The binder, a nanobody, covers a patch of beta strands and neighbouring loops on adipose-secreted signaling protein from scallops (Pectinidae). This surface mixes nonpolar side chains with polar and charged ones. All structures and effects here are computed, with each outcome drawn from comparing predicted interfaces, and nothing is measured.

Target sequence: MDPKENNGEHAHVHFEAEQVKAHDLEIQLKYVSEGRVEVHLGFLQMFHHYTVKFCIQDRLSEDIVADPSKNLYVHLKEYSPTEDGLGHNIEVEFHAIKEKLINETLTIKSSTDQTQTLDLLFMARVLGKGKGVPAIKNGIHCYKMDTEDDTDAHSDWQGF

Starting nanobody: QVQLQESGGGLVQPGGSLRLSCTASESLSNIVVMGWYRQISGKERELVARIFFVLGIIDYSDSVKGRFTITRDNTKNTVYLQMNSLKRGDTAVYYCNAKKYYGSSPKDIWGQGTQVTVSS

Computed backbone of the complex, before any changes:
């Protein structure tokens, strides 16, 4: 059993239920090791394309670069330094193109010293057609849904 | 919202020690900076110590360096401030602060404060 689940039990016992529910609507960041952050997106819908906005703390330079992504799921779109200077506001595109649990890494680096890196591990469960409509977390916005021309949509929505 | 609960304040003689604790309502892995500020009567709130969880950096104000130590215990979602060699000038209300980054803006969260009084 994941220790994080046990920690959730502690939080539920000691704090207001409304605070716990509000927490569940936010993108959760887990700083799991030096240079690695898990970005928990929760449940997403298949054939949807999202913008995902969140803040991170980091030591990277104000200007950052992303390694070229070779995966089909996540790409850096925009960034800016936070007002307090302790990290970055990040916007990525996330493409929910396959029904599965997705774990994809996006590596960002200081533009001035590319040995200073941070791995962002994006984690999402993509739900297929008819599997329900998930509650989308704050900071996640669908900007495009695939159509019949994109995905053989007659089979995807008319046949079911 | 994250809530912070402080404890450990009190009355102590000069040269004595106290240990403050601050417990967060959720896992510290969602919080990127935690620290202690204090408000000396008649003055503005000032930084005492803070720990950057991601970076492992610890900042201390000059007035407490060498005397105070900040640490954390992720299993209890708690941050501690060990205060040694206390001076009368350390008398203040001590506030826990946490900074969480999510959505498009960072958020500061404050505890309600705990009184530390150093007197003989």
């Amino acid at each position: 059993m994941d220790p994080k689940e046990n920690n959730g039990e502690h939080a539920h016992v000691h704090f207001e239920a409304e605070q716990v529910k509000a927490h569940d609507l936010e993108i959760q960041l887990k700083y799991v090791s030096e240079g690695r952050v898990e970005v928990h997106l929760g449940f997403l819908q298949m054939f949807h394309h999202y913008t995902v906005k969140f803040c991170i703390q980091d030591r990277l330079s104000e200007d950052i670069v992303a390694d070229p992504s070779k995966n089909l799921y996540v790409h850096l779109k925009e960034y800016s330094p936070t007002e307090d200077g302790l990290g970055h506001n990040i916007e990525v595109e996330f493409h929910a193109i396959k029904e599965k649990l997705i774990n994809e890494t996006l590596t960002i680096k200081s533009s001035t010293d590319q040995t200073q890196t941070l791995d962002l591990l994006f984690m999402a469960r993509v739900l297929g057609k008819g599997k329900g409509v998930p509650a989308i977390k704050n900071g996640i916005h669908c900007y495009k849904m695939d159509t019949e021309d994109d995905t053989d949509a007659h089979s995807d929505w008319q046949g079911f | 919202q994250v809530q912070l609960q402080e404890s450990g304040g009190g009355l102590v003689q000069p040269g004595g020690s106290l240990r403050l604790s601050c417990t967060a309502s959720e896992s510290l892995s969602n919080i990127v900076v935690m620290g202690w500020y204090r408000q000396i009567s008649g003055k503005e709130r000032e930084l005492v110590a803070r720990i950057f969880f991601v970076l492992g950096i610890i900042d201390y104000s000059d007035s407490v360096k060498g005397r105070f130590t900040i640490t954390r215990d992720n299993t209890k979602n708690t941050v501690y401030l060990q205060m040694n060699s206390l001076k009368r000038g350390d008398t203040a209300v001590y506030y826990c602060n946490a900074k969480k980054y999510y959505g498009s803006s960072p958020k500061d969260i404050w505890g309600q404060g705990t009184q530390v009084t150093v007197s003989s």

Residues are numbered sequentially along each chain, without an antibody numbering scheme. Changes are always in the nanobody's binding loops (CDR1, CDR2 and CDR3), and the residues they touch belong to the target. Each step is compared with the parent sequence, the best design up to that point.

Q: Step 1 changes lysine 100 to tyrosine and tyrosine 101 to arginine in CDR3. Lys100 grazes target Gln28, while Tyr101 rests against Cys55, Ile56 and Thr82. Is predicted binding preserved, improved or reduced?

A: Reduced, so the starting design remains the parent. The model cannot place the variant with confidence. Arginine may be a poor substitute for a ring on this uncharged patch, though either change could be responsible.

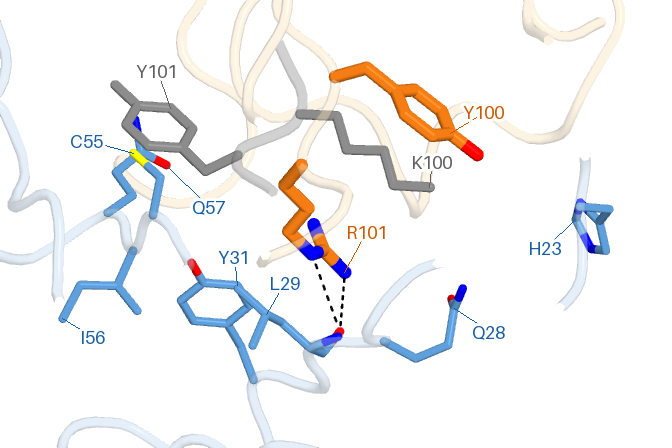
Tyrosine 101 to arginine and lysine 100 to tyrosine near target Gln28, Cys55 and Ile56, with old side chains gray, new ones orange and target residues blue. Throughout, dashed lines are the polar contacts of just the one model drawn; some don't hold up in repeat predictions, and the text doesn't count them.

Q: Step 2 changes valine 32 to tyrosine in CDR1 and tyrosine 102 to valine in CDR3. Val32 touches target Tyr31 and Gln57, and Tyr102 lies against Glu26. What is the call: keep, cut or indifferent?

A: Keep; predicted binding improves greatly, making this the parent. The pose shifts. Tyr32 packs against target Cys55, Gln57 and Asp84, hydrogen bonds to Thr82 and Asp84, and bonds to Gln57 through its backbone. Val102 only brushes Glu26 and Asn138. A ring tipped with a hydroxyl plausibly suits this mixed surface, but the changes share the credit.

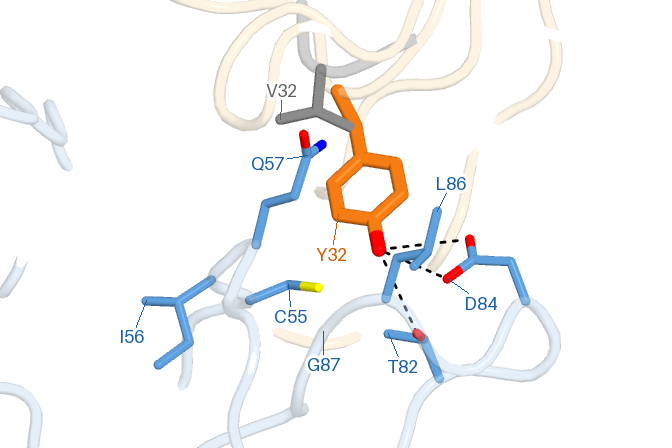
Valine 32 to tyrosine beside target Cys55, Gln57, Thr82 and Asp84, with the poses superimposed.

Q: Step 3 changes asparagine 30 to aspartate in CDR1 and phenylalanine 52 to asparagine in CDR2. Asn30 skims target Gln28, and Phe52 covers Gln57, Asp84 and Leu86. Is any binding benefit predicted?

A: None; the pair is a major liability and is dropped. No reliable pose emerges. The added charge or an ill-fitting amide at 52 could be to blame.

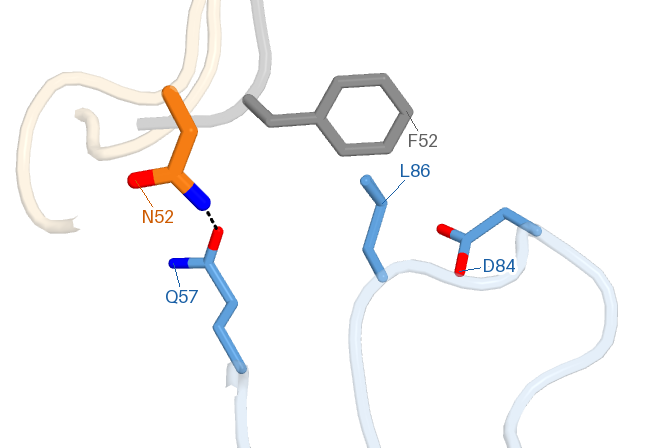
Phenylalanine 52 to asparagine near target Gln57, Asp84 and Leu86.

Q: Step 4 changes tyrosine 32 to valine and glycine 103 to alanine. Tyr32 has its contacts from step 2, and Gly103 in CDR3 lightly touches target Lys53, Phe54, Cys55 and Gly139. True or false: the model favors this over the parent sequence.

A: False; it is strongly disfavored, and the parent stays. Its placement is uncertain. Valine cannot make tyrosine's side-chain hydrogen bonds, and alanine may restrict a loop that relies on glycine's flexibility.

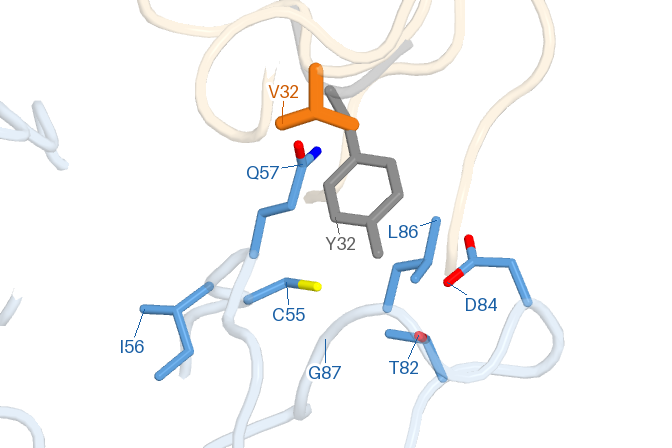
Tyrosine 32 to valine near target Cys55, Gln57, Thr82 and Asp84.

Q: Step 5 changes tyrosine 32 to lysine and lysine 100 to arginine. Tyr32 still reaches target Cys55, Gln57, Thr82 and Asp84, and Lys100 now forms a salt bridge with Glu26. Does predicted binding hold, rise or fall?

A: It falls sharply, and both changes are discarded. The model finds no convincing pose. Arginine retains the positive charge, so suspicion leans toward the loss of the ring at 32, as in step 4.

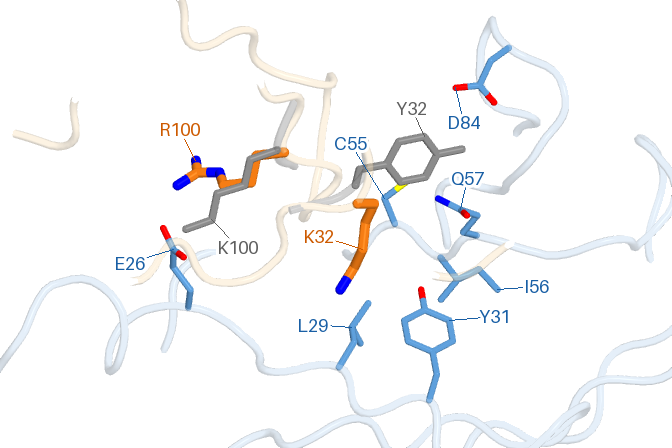
Tyrosine 32 to lysine and lysine 100 to arginine near target Glu26, Cys55, Gln57 and Asp84.

Q: Step 6 changes isoleucine 31 to leucine in CDR1 and phenylalanine 52 to serine. Ile31 has no lasting contact, while Phe52 lies over target Gln57, Asp84 and Leu86. Keep, cut or indifferent?

A: Keep; binding is predicted to improve, and this becomes the parent. Leu31 meets target Tyr31, and Ser52 hydrogen bonds to Gln57. The pose shifts again: the binder's Asn30 gains a backbone bond to Gln57 and its Val33 settles on Gln57 and Leu86, while its Tyr32 lets go of Cys55 and Gln57. Serine, smaller than the asparagine of step 3, may make room for this arrangement, though Leu31 could matter too.

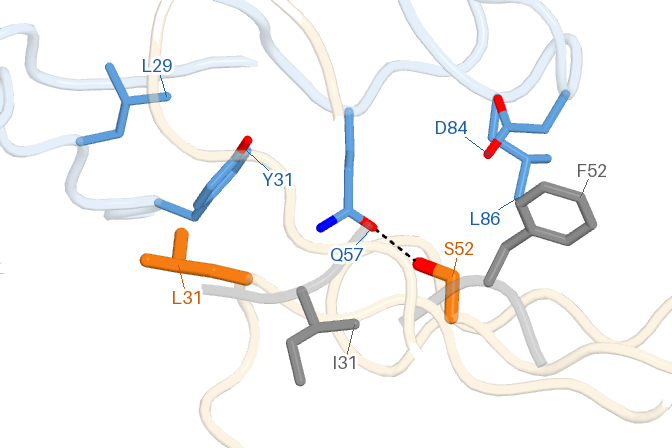
Phenylalanine 52 to serine and isoleucine 31 to leucine near target Tyr31, Gln57 and Leu86.

Q: Step 7 changes serine 29 to phenylalanine, serine 104 to alanine and serine 105 to proline. Ser29 in CDR1 makes no steady contact. In CDR3, Ser104 and Ser105 graze target Cys55 and Asn89, and Ser104 also skims Lys53 and Phe54. Does the model expect any binding benefit?

A: Yes, a predicted benefit, and all three changes are carried forward. Ala104 packs against target Phe54 and Asn89, Pro105 touches only lightly, and Phe29 has no steady partner. The backbone bond with target Cys55 passes from the binder's Gly103 to Val102. A small nonpolar group and a stiffer loop may seat CDR3 better.

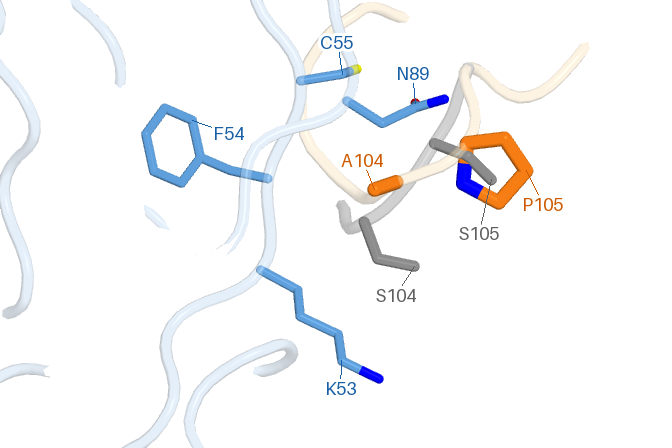
Serine 104 to alanine and serine 105 to proline beside target Phe54, Cys55 and Asn89.

Q: Step 8 changes tyrosine 101 to methionine and alanine 104 to tyrosine. Tyr101 now spans target Cys55, Ile56, Gln57, Thr82, Asp84 and Leu86, hydrogen bonding to Thr82 and Asp84. Ala104 sits on Phe54 and Asn89. True or false: these changes would favor binding in the model.

A: False; predicted binding is much worse, and the parent stands. Met101 retains only Gln57 and Thr82, without hydrogen bonds. Tyr104 meets Lys53 and Asn89, and the backbone bond to Cys55 disappears. Lost polar anchoring and extra bulk at 104 may both contribute.

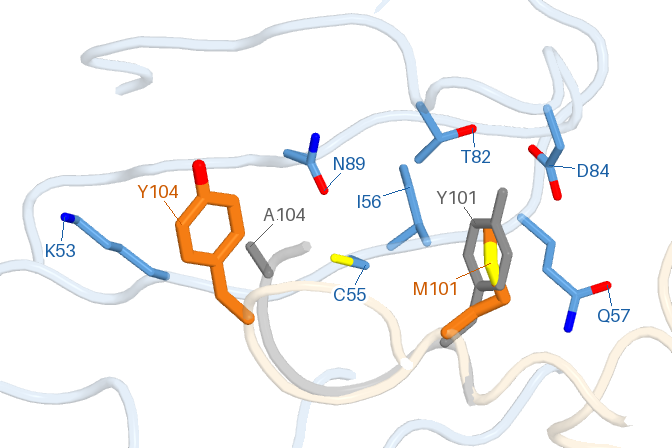
Tyrosine 101 to methionine and alanine 104 to tyrosine near target Lys53, Gln57, Thr82 and Asn89.

Q: Step 9 changes arginine 50 to phenylalanine and tyrosine 101 to asparagine. Arg50 in CDR2 bonds to the backbone of target Asp84 and leans on Leu86. Tyr101 bridges the Cys55 strand and the Asp84 loop. Is modelled binding preserved, improved or reduced?

A: Greatly reduced, so neither is kept. The pose cannot be trusted. Phenylalanine cannot donate arginine's hydrogen bond, and asparagine probably lacks tyrosine's reach.

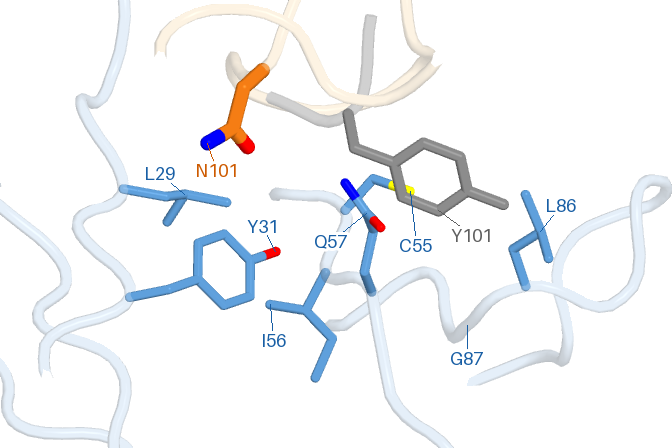
Tyrosine 101 to asparagine near target Cys55, Ile56, Gln57 and Leu86.

Q: Step 10 changes isoleucine 57 to arginine and proline 105 to serine. Ile57 in CDR2 lies along target Arg59, and Pro105 brushes Cys55 and Asn89. Should the pair be kept, cut or met with indifference?

A: Cut; predicted binding worsens considerably. The binder's Arg57 touches target Arg59 and Leu86, Ser105 still only brushes the surface, and the binder's Asn30, Leu31 and Tyr101 lose contacts. Adjacent positive charges may repel, and removing proline may loosen CDR3.

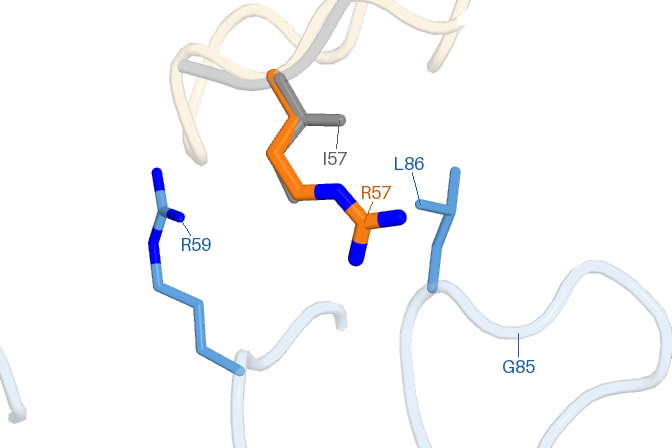
Isoleucine 57 to arginine beside target Arg59 and Leu86.

Q: Step 11 changes valine 54 to aspartate and leucine 55 to phenylalanine in CDR2. Val54 touches target Tyr31 and Gln57. Leu55 packs against Gln57, Asp58 and Leu86, with its backbone bonded to Arg59. Is any gain in binding expected?

A: None; the prediction is far poorer, and the parent stays. No dependable pose is found. Covering a charge next to target Tyr31 is probably costly, and a rigid ring may not fit leucine's place.

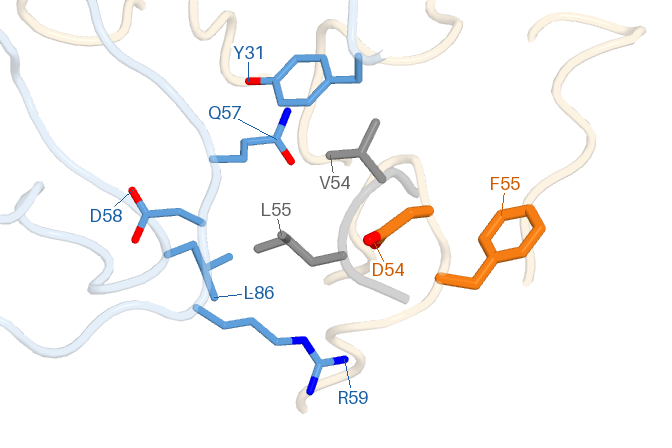
Leucine 55 to phenylalanine and valine 54 to aspartate near target Tyr31, Gln57 and Asp58.

Q: Step 12 changes leucine 55 to valine and tyrosine 101 to leucine. Both old residues touch target Gln57 and Leu86, and Tyr101 also bonds to Thr82 and Asp84. True or false: this is predicted to beat the parent sequence.

A: False; it falls far behind and is set aside, with no well-defined pose. Both replacements are smaller, and leucine has no hydroxyl, so nonpolar character alone seems insufficient.

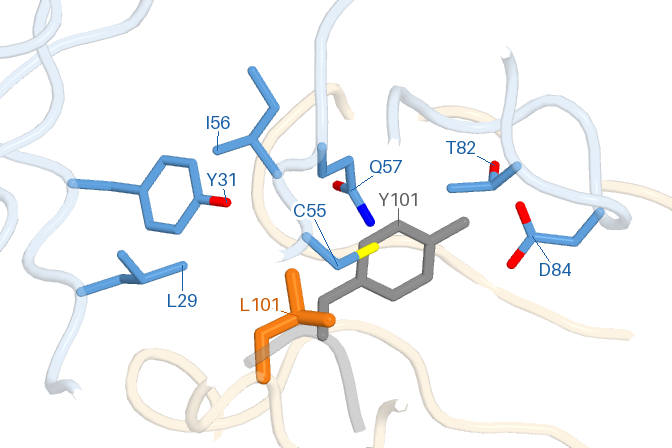
Tyrosine 101 to leucine near target Cys55, Gln57, Thr82 and Asp84.

Q: Step 13 changes leucine 55 to tyrosine and proline 106 to methionine. Leu55 contacts target Gln57, Asp58, Arg59 and Leu86, while Pro106 in CDR3 rests on Cys55 and Thr82. Is predicted binding preserved, improved or reduced?

A: Reduced by a wide margin, leaving the parent in place. Tyr55 reaches target Glu34 and bonds to the Gln57 backbone, but gives up Leu86 and the bond to Arg59. Met106 touches Thr82 and Asp84 and bonds through its backbone to Asn89, but leaves Cys55. The new contacts may come at the expense of how well both loops sit.

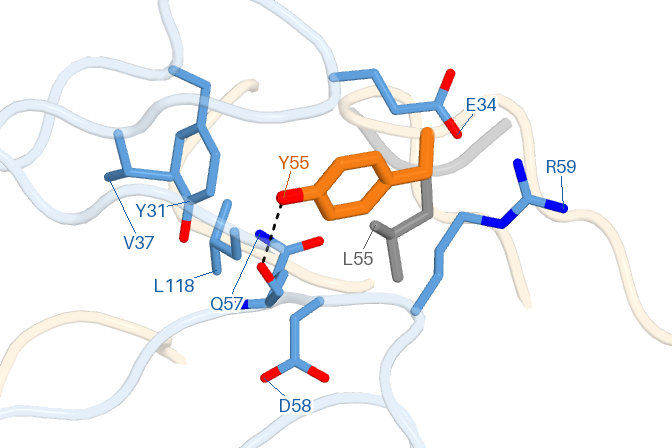
Leucine 55 to tyrosine near target Glu34, Gln57, Asp58 and Arg59.

Q: Step 14 changes serine 52 to histidine and alanine 104 to isoleucine. Ser52 hydrogen bonds to target Gln57, and Ala104 lies against Phe54 and Asn89. Keep, cut or indifferent?

A: Cut; modelled binding is much worse. His52 trades the Gln57 bond for contact with Leu86, and Ile104 adds Lys53. The binder's Lys99 gains a salt bridge with Asp84, but its Arg50 and Tyr101 lose their bonds to Asp84 and Thr82, respectively. Larger side chains may nudge the binder out of alignment.

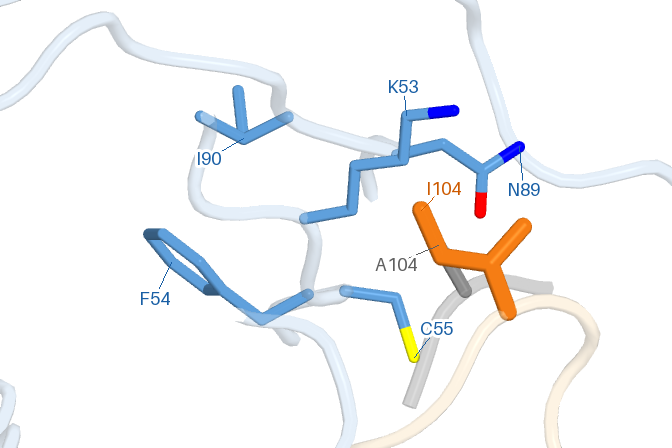
Alanine 104 to isoleucine beside target Lys53, Phe54 and Asn89.

Q: Step 15 changes lysine 99 to tryptophan and tyrosine 101 to methionine in CDR3. Lys99 lies against target Asp84, which Tyr101 bonds to along with Thr82. Is any binding benefit predicted?

A: None; it is a severe liability, and both are dropped. The model cannot settle on a pose. Methionine again removes the ring and hydroxyl, while tryptophan replaces a positive charge beside an acid with bulk.

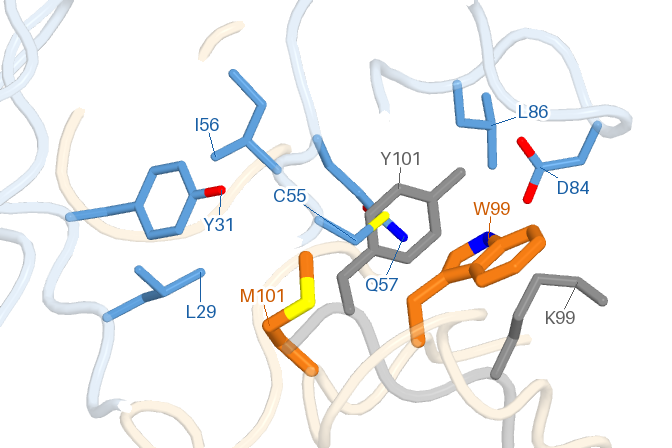
Tyrosine 101 to methionine and lysine 99 to tryptophan near target Cys55, Gln57 and Asp84.

Q: Step 16 changes valine 33 to threonine and arginine 50 to histidine. Val33 in CDR1 touches target Gln57 and Leu86. Arg50 also touches Leu86 and bonds to the Asp84 backbone. True or false: the model favors this pair.

A: False; predicted binding is worse, and the parent stays. Thr33 keeps valine's partners, while His50 touches Asp84 and Leu86 without the hydrogen bond. Histidine may be too short, and threonine's hydroxyl may suit Leu86 poorly.

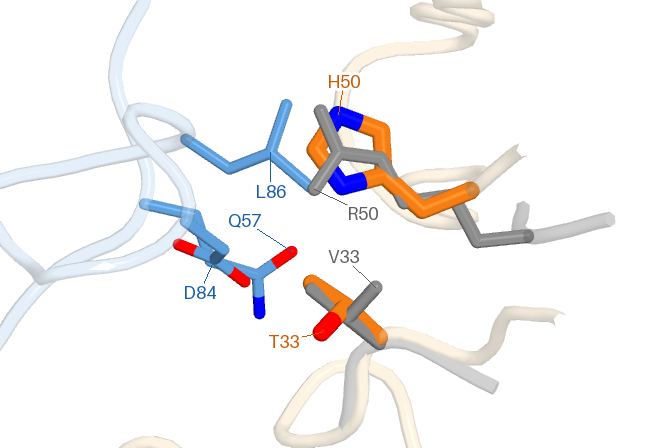
Valine 33 to threonine and arginine 50 to histidine near target Gln57, Asp84 and Leu86.

Q: Step 17 changes leucine 31 to serine and isoleucine 57 to glutamine. The binder's Leu31 now packs against target Leu29, and its Ile57 against target Arg59. Does predicted binding hold, rise or fall?

A: It falls, and neither change is kept. The new serine only grazes target Leu29 and Gln57, and the new glutamine only skims Arg59 and Leu86. Lost nonpolar packing is the likely cost.

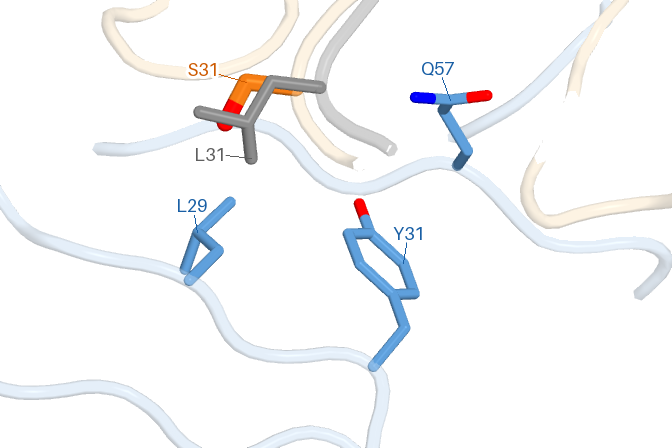
Leucine 31 to serine near target Leu29, Tyr31 and Gln57.

Q: Step 18 changes glycine 56 to aspartate, lysine 99 to asparagine and tyrosine 101 to valine. Gly56 in CDR2 brushes target Arg59, Lys99 touches Asp84, and Tyr101 stretches from Cys55 to Thr82 and Asp84. Keep, cut or indifferent?

A: Cut; predicted binding worsens greatly, and no credible pose remains. Losing Tyr101 is a likely cause, though the other changes also remove a flexible glycine and a positive charge.

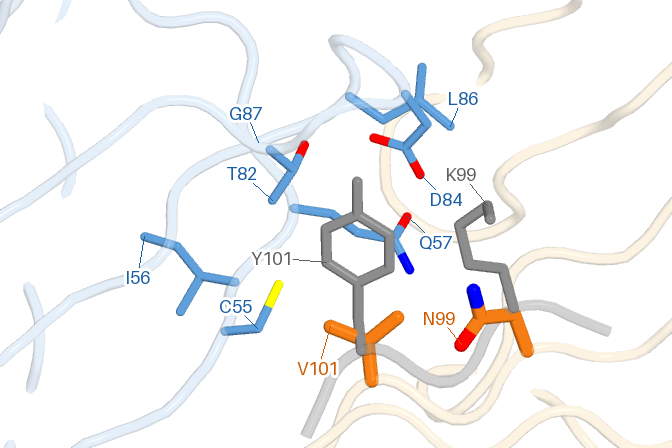
Tyrosine 101 to valine and lysine 99 to asparagine near target Cys55, Thr82 and Asp84.

The best design is the one from step 7, which includes the changes from steps 2 and 6. It is predicted to bind far better than the starting nanobody, and its interface is modelled with confidence.

Final sequence: QVQLQESGGGLVQPGGSLRLSCTASESLFNLYVMGWYRQISGKERELVARISFVLGIIDYSDSVKGRFTITRDNTKNTVYLQMNSLKRGDTAVYYCNAKKYVGAPPKDIWGQGTQVTVSS

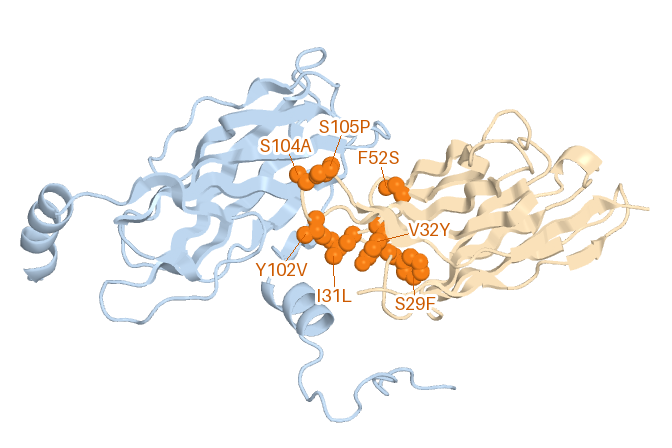
The final complex, with the target pale blue, the binder pale orange and side chains that differ from the start as orange spheres.

Every step combines changes, so preferences at single positions are inferences. The predictions favor a binder that covers the target strand from Phe54 to Gln57 and the loop around Thr82, Asp84 and Leu86. Binder Tyr101 bridges them, with a ring for packing and a hydroxyl for hydrogen bonding, and every variant replacing it fares worse. Hydrogen bonds from binder Asn30 and Ser52 to Gln57, Arg50 to Asp84, and Val102 to Cys55 support it, as does the salt bridge from Lys100 to Glu26.

Around this centre, the predictions favor medium-sized nonpolar side chains at binder positions 31, 33, 54, 55 and 57, a small serine at 52, a small alanine at 104, and prolines at 105 and 106. Tyr32 arrives with the largest gain but is not among the final design's main contacts. The changes to avoid, on these predictions, are added bulk at 52, 55 or 104, polar or charged replacements for the nonpolar contacts, and loss of the basic side chains at 50 and 99 beside target Asp84.